The target is the regulatory protein RecX, from Pseudomonadota.

Target sequence: MRRTNELPEVQPMTPAGMGHEMMLQGGSQRRNADDHQQFAEYVRAHAADLPFLSQEEERQLIRAGVARFTIDFDEARWLAVGILHDNQVALERHLDRRLEGVLHRYSKTGRRRKISRKEFNDAVAIYRNWARNGISEQDVKIKTKRMIEENDWRVGRSRWIQSKRWYNKIPD

Starting binder: EEEEEEEEEVTPEMVRQILRGLRIYFRFRRRVDGDPEFDAAPAHSLLEELAYDYTSNPAAVRRLASATLPLAREEFGQ

The two are predicted to dock like this:
């Protein structure tokens, strides 16, 4: 497909009540370029100054790319990730995968194949550092406990009080 | 009782999907920012982040990023 530069739009379909009547000729290259630029500006305006972006926030950005800017889902996803990475915005989706890897290693190399209280707290601290404190310590503890439960990993007793109270009091 | 330490394989399909995504992003960047500069260190960082879409195993992430980086450099670094 040859790229068409600044060609006038063909109007085979004029949506009633729409504010913009132009249609890109021979394809969507020119319209896609404008939509992509508008979407990029939208992503920057809503997320580029954040240290951390939740999965729900990410989904909302992608939905806007599809619904408001008429961008293909895969294009919206890839553009958003690239723009956010360029602005050093940590994505919960990716940090959760990294956390899973850390906890998996602890579950395999920890004492008696259990995740200790220290290792749990270390994982929470590491996650907060990756997120540049864009998520609260309590929320990371909840996330970490949920991830441990979902993977059927085991936790150890506290060395000081010989109990799992430290773990059990974290909300589900 | 089988050891759960499986070496998660990096597949050619994963590499192709990441390259497809990078192609979409670099095409956009060229249009908006002109000639985007391909820098190995930022590119490797982005590739590792994207690799987490396919695995949570850090070793597999590094292998996927390392396998993809020379192809990305060849395609986008010219």
């Amino acid at each position: 497909m040859r790229r068409t530069n600044e060609l006038p739009e063909v109007q085979p379909m004029t949506p009633a009540g729409m504010g913009h009547e132009m249609m890109l000729q021979g394809g969507s290259q020119r319209r896609n370029a404008d939509d992509h630029q508008q979407f990029a500006e939208y992503v920057r305006a809503h997320a580029a100054d954040l240290p951390f972006l939740s999965q729900e926030e990410e989904r909302q950005l992608i939905r806007a790319g599809v619904a408001r800017f008429t961008i293909d889902f895969d294009e919206a996803r890839w553009l958003a990730v690239g723009i956010l990475h360029d602005n050093q915005v940590a994505l919960e989706r990716h940090l959760d995968r990294r956390l899973e890897g850390v906890l998996h290693r602890y579950s395999k190399t920890g004492r008696r194949r259990k995740i200790s209280r220290k290792e749990f707290n270390d994982a929470v601290a590491i996650y907060r550092n990756w997120a540049r404190n864009g998520i609260s310590e309590q929320d990371v503890k909840i996330k970490t406990k949920r991830m441990i439960e979902e993977n059927d990993w085991r936790v150890g007793r506290s060395r000081w009080i010989q109990s799992k109270r430290w773990y059990n009091k974290i909300p589900d | 009782e089988e050891e759960e330490e499986e070496e998660e394989e990096v597949t050619p399909e994963m590499v192709r999907q990441i390259l497809r995504g990078l192609r979409i992003y670099f095409r956009f960047r060229r249009r908006v920012d002109g000639d985007p500069e391909f820098d190995a260190a930022p590119a490797h960082s982005l590739l590792e982040e994207l690799a987490y879409d396919y695995t949570s195993n850090p070793a597999a992430v590094r292998r996927l990023a390392s396998a993809t980086l020379p192809l990305a450099r060849e395609e986008f670094g010219q």

All structures and binding effects here are computed, not measured.

## Step 1: Asp33 and Tyr52

The binder's aspartate 33 goes to asparagine and its tyrosine 52 to glutamate. Asp33 has no steady target contact, while Tyr52 rests against the target's His94, Arg97 and Arg98 and makes a backbone hydrogen bond to Arg97.

The predicted verdict is a badly impaired binder, with no reliable placement on the target. Losing a large packing surface at 52 may be responsible, but the two changes cannot be separated.

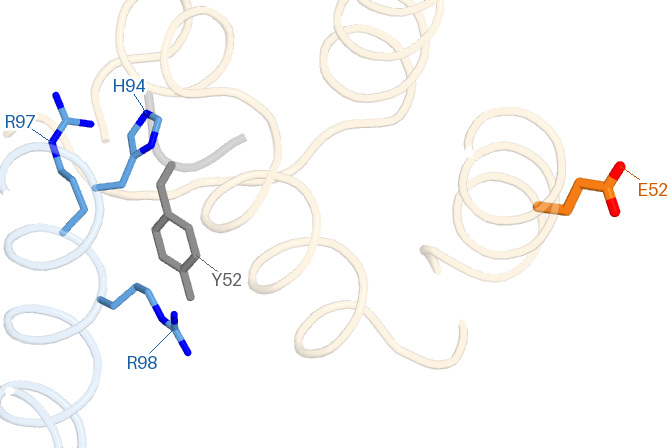
Tyrosine 52 to glutamate, overlaid on the earlier pose near His94, Arg97 and Arg98, with the old side chain gray, the new one orange and target residues blue. Here and below, any dashes link polar atoms that lie close in one sampled model; only those that persist from model to model count as bonds in the text.

## Step 2: Arg31 and Ser56

Next, arginine 31 goes to tryptophan and serine 56 to tyrosine. The binder's Arg31 lies against the target's Ala33, and Ser56 against its Arg97 and Glu100.

Carrying both, the binder is predicted to bind far worse than the running best, still the starting design. Trp31 keeps Ala33, Tyr56 meets Glu100 and His104, and the binder shifts position. Either bulky ring could be hard to accommodate.

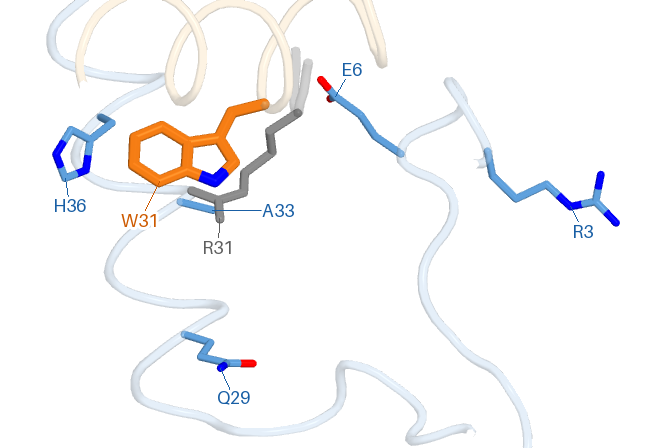
Arginine 31 to tryptophan, near the target's Gln29, Ala33 and His36.

## Step 3: Glu5 and Asp53

Glutamate 5 and aspartate 53 of the binder both go to tyrosine. Glu5 has no lasting partner, while Asp53 forms salt bridges with the target's Arg77 and Arg93 and a hydrogen bond with His94.

For this variant, the modelled interface binds far worse, and no dependable pose emerges. Tyrosine cannot replace those salt bridges, which makes position 53 the likelier cause, though it is not tested alone.

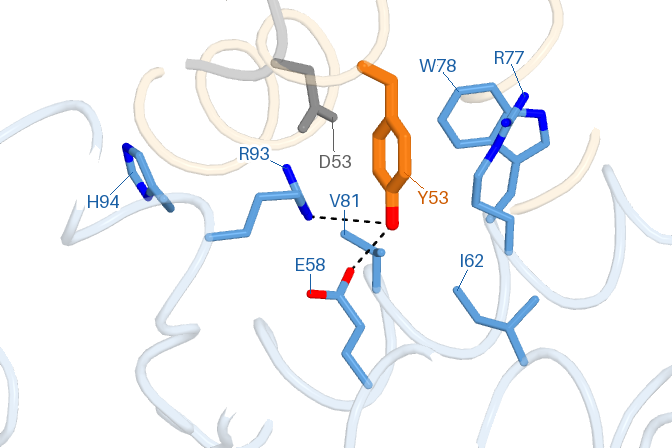
Aspartate 53 to tyrosine, near the target's Arg77, Arg93 and His94.

## Step 4: Arg31

Arginine 31, which touches the target's Ala33, goes to alanine.

With this change, the binder is expected to attach much less firmly. It has no trustworthy pose, and one packing contact hardly explains so large a loss.

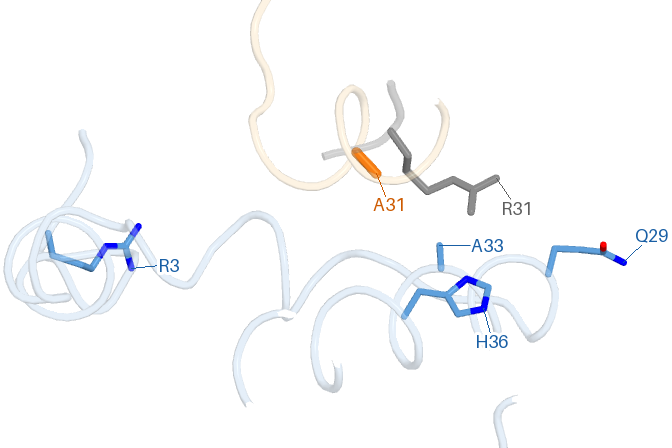
Arginine 31 to alanine, near the target's Gln29, Ala33 and His36.

## Step 5: Arg31 again

Arginine 31 goes to tryptophan, this time alone, putting a ring where arginine meets the target's Ala33.

The computed verdict is a severely impaired binder, its placement uncertain. This change by itself could account for step 2. Since both small and large replacements lose, arginine's charge or flexibility may matter more than its bulk.

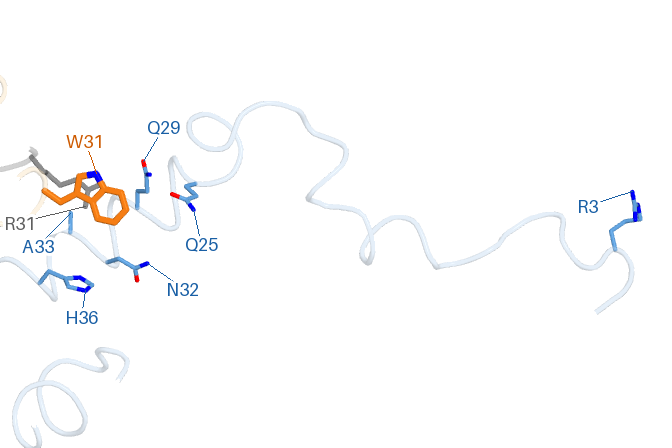
Arginine 31 to tryptophan, near the target's Asn32, Ala33 and His36.

## Step 6: Tyr52

Tyrosine 52 goes to phenylalanine, removing the hydroxyl from the ring that lies on the target's His94, Arg97 and Arg98.

The binder is predicted to bind far worse than the running best. Its pose moves, yet Phe52 keeps the same partners and the backbone hydrogen bond, so the contacts leave the loss unexplained.

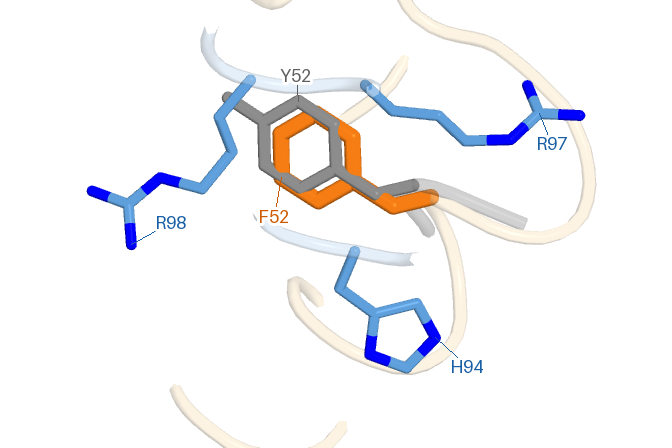
Tyrosine 52 to phenylalanine, beside the target's His94, Arg97 and Arg98.

## Step 7: Ile24

Isoleucine 24 goes to valine. On the binder's first helix, Ile24 nestles against the target's Glu75, Trp78 and Leu79.

For the valine variant, the modelled interface binds about the same, and the running best stays. Val24 reaches the same residues, so isoleucine's extra carbon apparently adds little.

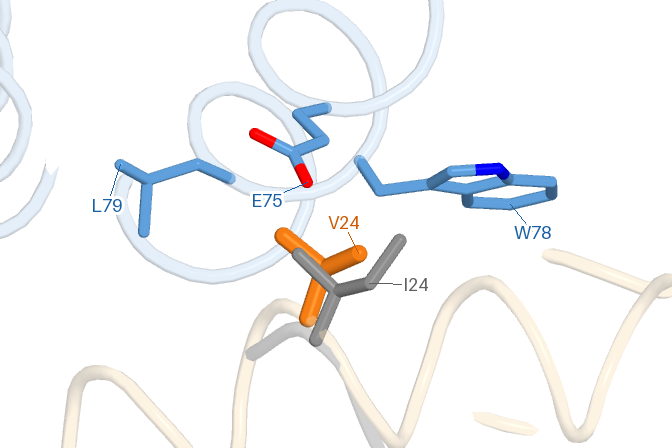
Isoleucine 24 to valine, against the target's Glu75, Trp78 and Leu79.

## Step 8: Leu50

Leucine 50, on the binder's second helix, goes to tryptophan. The leucine sits against the target's Trp78 and Val81.

Carrying tryptophan, the binder is expected to attach less firmly. Trp50 keeps both partners, but the binder's Arg29 loses its salt bridge to Asp86, and its Leu46 loses a backbone hydrogen bond to His85. The larger ring may wedge the surfaces apart.

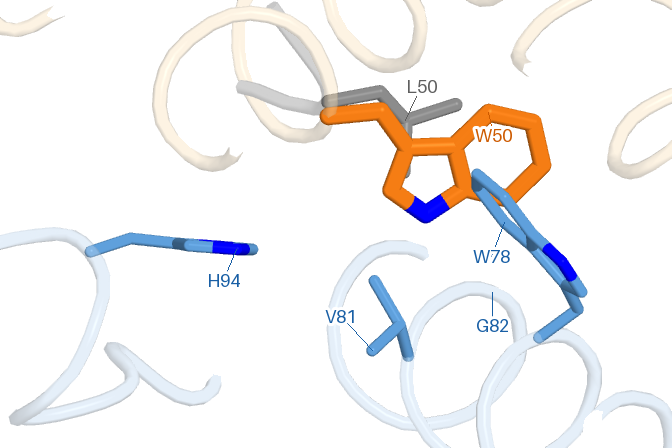
Leucine 50 to tryptophan, near the target's Trp78, Val81 and Gly82.

## Step 9: Val32

Valine 32 goes to glutamate. This residue on the binder's first helix only grazes the target's Gln37.

The predicted verdict is an improved binder, which becomes the running best. Glu32 hydrogen-bonds to Gln37 and forms a salt bridge with the target's Arg44. A longer, acidic side chain seems to reach polar partners that valine cannot use.

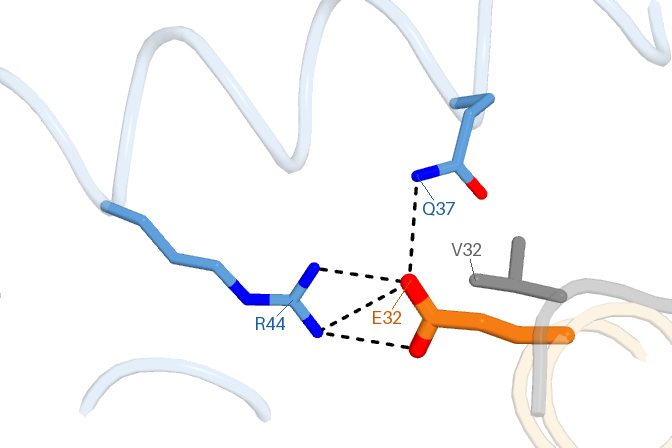
Valine 32 to glutamate, with the target's Gln37 and Arg44.

## Step 10: Glu5 and Tyr52

Glutamate 5 goes to glycine and tyrosine 52 to leucine. In the running best, Glu5 brushes the target's His104, while Tyr52 rests on Arg97 and Arg98 and keeps its backbone hydrogen bond to Arg97.

With both changes, the binder is predicted to bind better, and both are carried forward. Gly5 has no steady contact, and Leu52 retains tyrosine's contacts while adding His94. Leucine may fit well along the arginines' hydrocarbon stems, or glycine may relax its loop, so neither gets sole credit. The tyrosine hydroxyl is evidently not essential here, despite step 6.

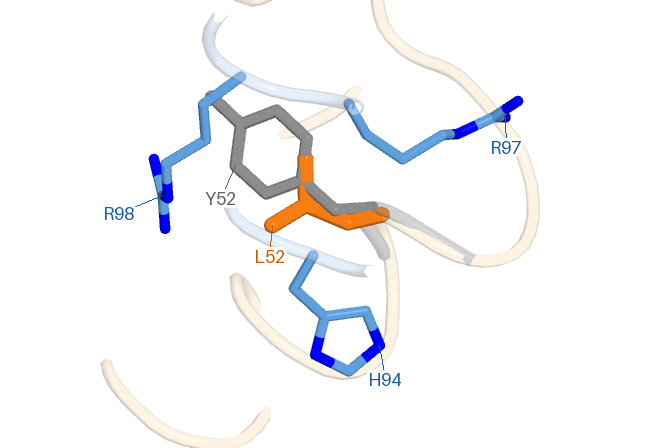
Tyrosine 52 to leucine, against the target's His94, Arg97 and Arg98.

## Step 11: Ile24

Isoleucine 24, still touching the target's Glu75, Trp78 and Leu79, goes to phenylalanine.

For this variant, the modelled interface binds better, making it the new running best. Phe24 keeps those partners and also reaches the target's His36, probably filling the largely nonpolar site more completely.

Elsewhere on the binder, Arg20 takes up contact with Trp78 as Leu50 loses it, and Glu32 settles against Gln37. The gain comes even though Arg29 moves near the target's like-charged Arg44.

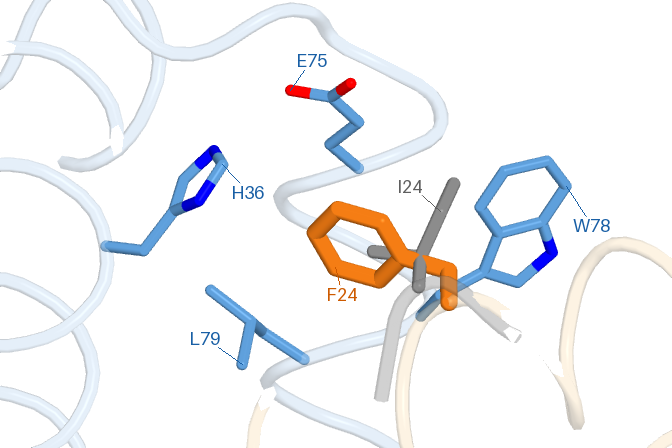
Isoleucine 24 to phenylalanine, among the target's His36, Glu75, Trp78 and Leu79.

## Step 12: Glu32 and Leu46

Glutamate 32 goes to arginine and leucine 46 to alanine. Glu32 engages the target's Gln37 and Arg44, while Leu46 lies against His85 and hydrogen-bonds to it through the backbone.

Carrying this pair, the binder is expected to attach far less firmly. Arg32 puts positive charge beside Arg44, and Ala46 scarcely reaches His85. The pose shifts, and the binder's Arg20 and Phe24 leave Trp78 as Leu50 returns to it. Charge repulsion and lost packing could both contribute.

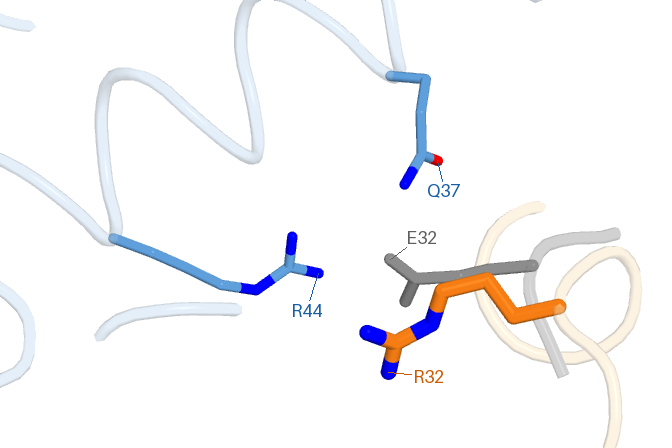
Glutamate 32 to arginine, near the target's Gln37 and Arg44.

## Step 13: Glu4

Glutamate 4 goes to arginine. From a loop near the binder's N-terminus, Glu4 forms salt bridges with the target's Lys108 and Arg113.

The computed verdict is a roughly equivalent binder, so the running best stays. Arg4 finds no steady partner, which suggests that those salt bridges contribute little, as is common for exposed, flexible charges.

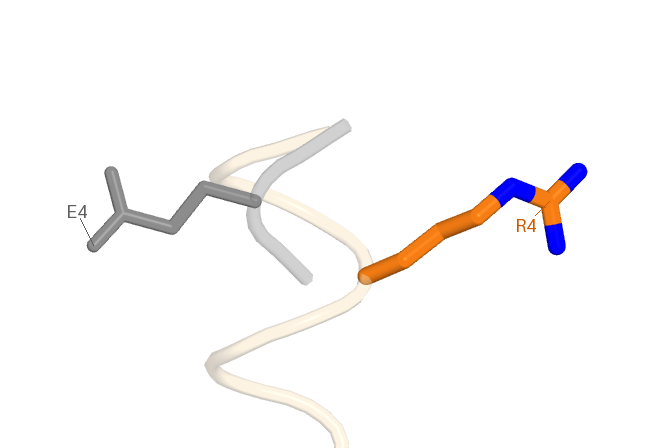
Glutamate 4 to arginine, with the old binder overlaid on the new pose and no target residue near enough to draw.

## Step 14: Phe24

Phenylalanine 24 goes to tyrosine, adding a hydroxyl to the ring that contacts the target's His36, Glu75, Trp78 and Leu79.

The binder is predicted to bind worse than the running best. Tyr24 keeps only Glu75 and Trp78. The binder's Tyr25 loses Leu79 and a hydrogen bond to Gly82's backbone, and Leu50 replaces Arg20 against Trp78. The polar hydroxyl probably fits poorly, displacing the ring and its neighbors.

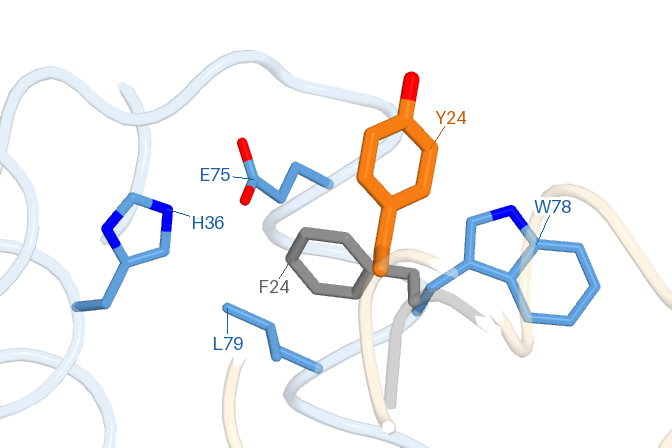
Phenylalanine 24 to tyrosine, near the target's His36, Glu75, Trp78 and Leu79.

## Step 15: Phe24 and Ser56

Phenylalanine 24 goes to methionine and serine 56 to aspartate. Phe24 occupies the site around the target's Trp78, and Ser56 touches its Arg97 and Glu100.

For this variant, the modelled interface binds far worse. Met24 keeps all of phenylalanine's partners, though the binder's Tyr25 loses Leu79. Asp56 still touches Arg97 but brings negative charge close to Glu100. That repulsion is a plausible cause, but methionine may share the blame.

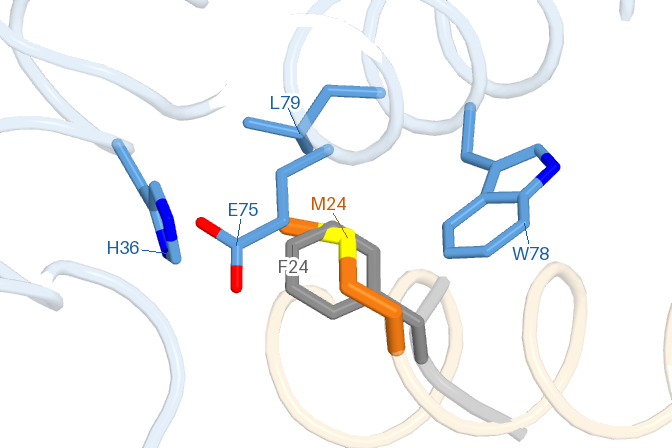
Phenylalanine 24 to methionine, among the target's His36, Glu75, Trp78 and Leu79.

## Step 16: Glu4

Glutamate 4, paired with the target's Lys108 and Arg113, goes to tyrosine.

Carrying tyrosine, the binder is expected to attach about as firmly, and the change is not kept. Tyr4 makes no lasting contact, while the binder's Glu49 gains a backbone hydrogen bond to His94. Again, the salt bridges appear dispensable.

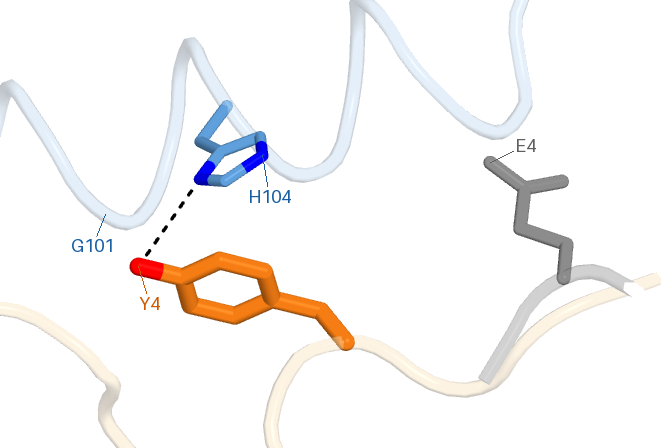
Glutamate 4 to tyrosine, with the old binder overlaid on the new pose near the target's Gly101 and His104.

## What this target wants

The best design overall comes from step 11 and combines glutamate 5 to glycine, isoleucine 24 to phenylalanine, valine 32 to glutamate and tyrosine 52 to leucine. It is predicted to bind far better than the start, with a confidently modelled interface.

Final binder: EEEEGEEEEVTPEMVRQILRGLRFYFRFRRREDGDPEFDAAPAHSLLEELALDYTSNPAAVRRLASATLPLAREEFGQ

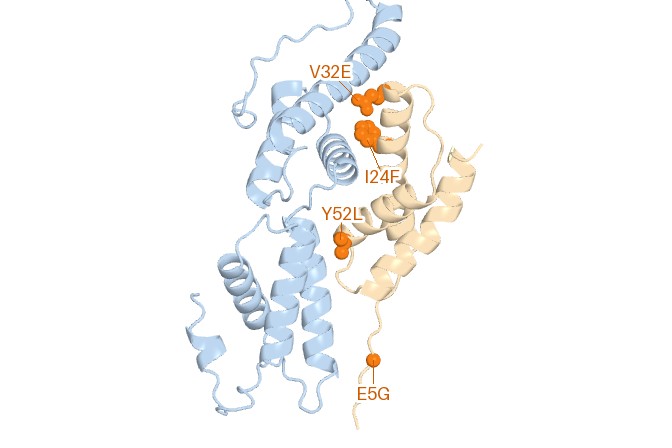
The final complex, with the target pale blue, the binder pale orange and the changed side chains as orange spheres.

On the binder's first helix, the predictions favor a nonpolar ring at 24 against the target's Trp78 and Leu79, an acid at 32 facing Gln37 and Arg44, and arginine at 31. Tyr25 and Phe28 extend the packing around Leu79, and Arg29 pairs with the target's Asp86, though these three are never varied.

On the second helix, they favor leucine over tryptophan at 50. Changes made only in pairs more tentatively support leucine at 46 beside the target's His85, leucine at 52 along Arg97 and Arg98, aspartate at 53 facing Arg93 and His94, and serine just beyond at 56. Position 4 is tolerant despite its salt bridges.

The predictions disfavor tyrosine at 24, alanine or tryptophan at 31, and phenylalanine at 52. Less certainly, they warn against placing a positive charge beside the target's Arg44 at position 32, or a negative one beside its Glu100 at position 56.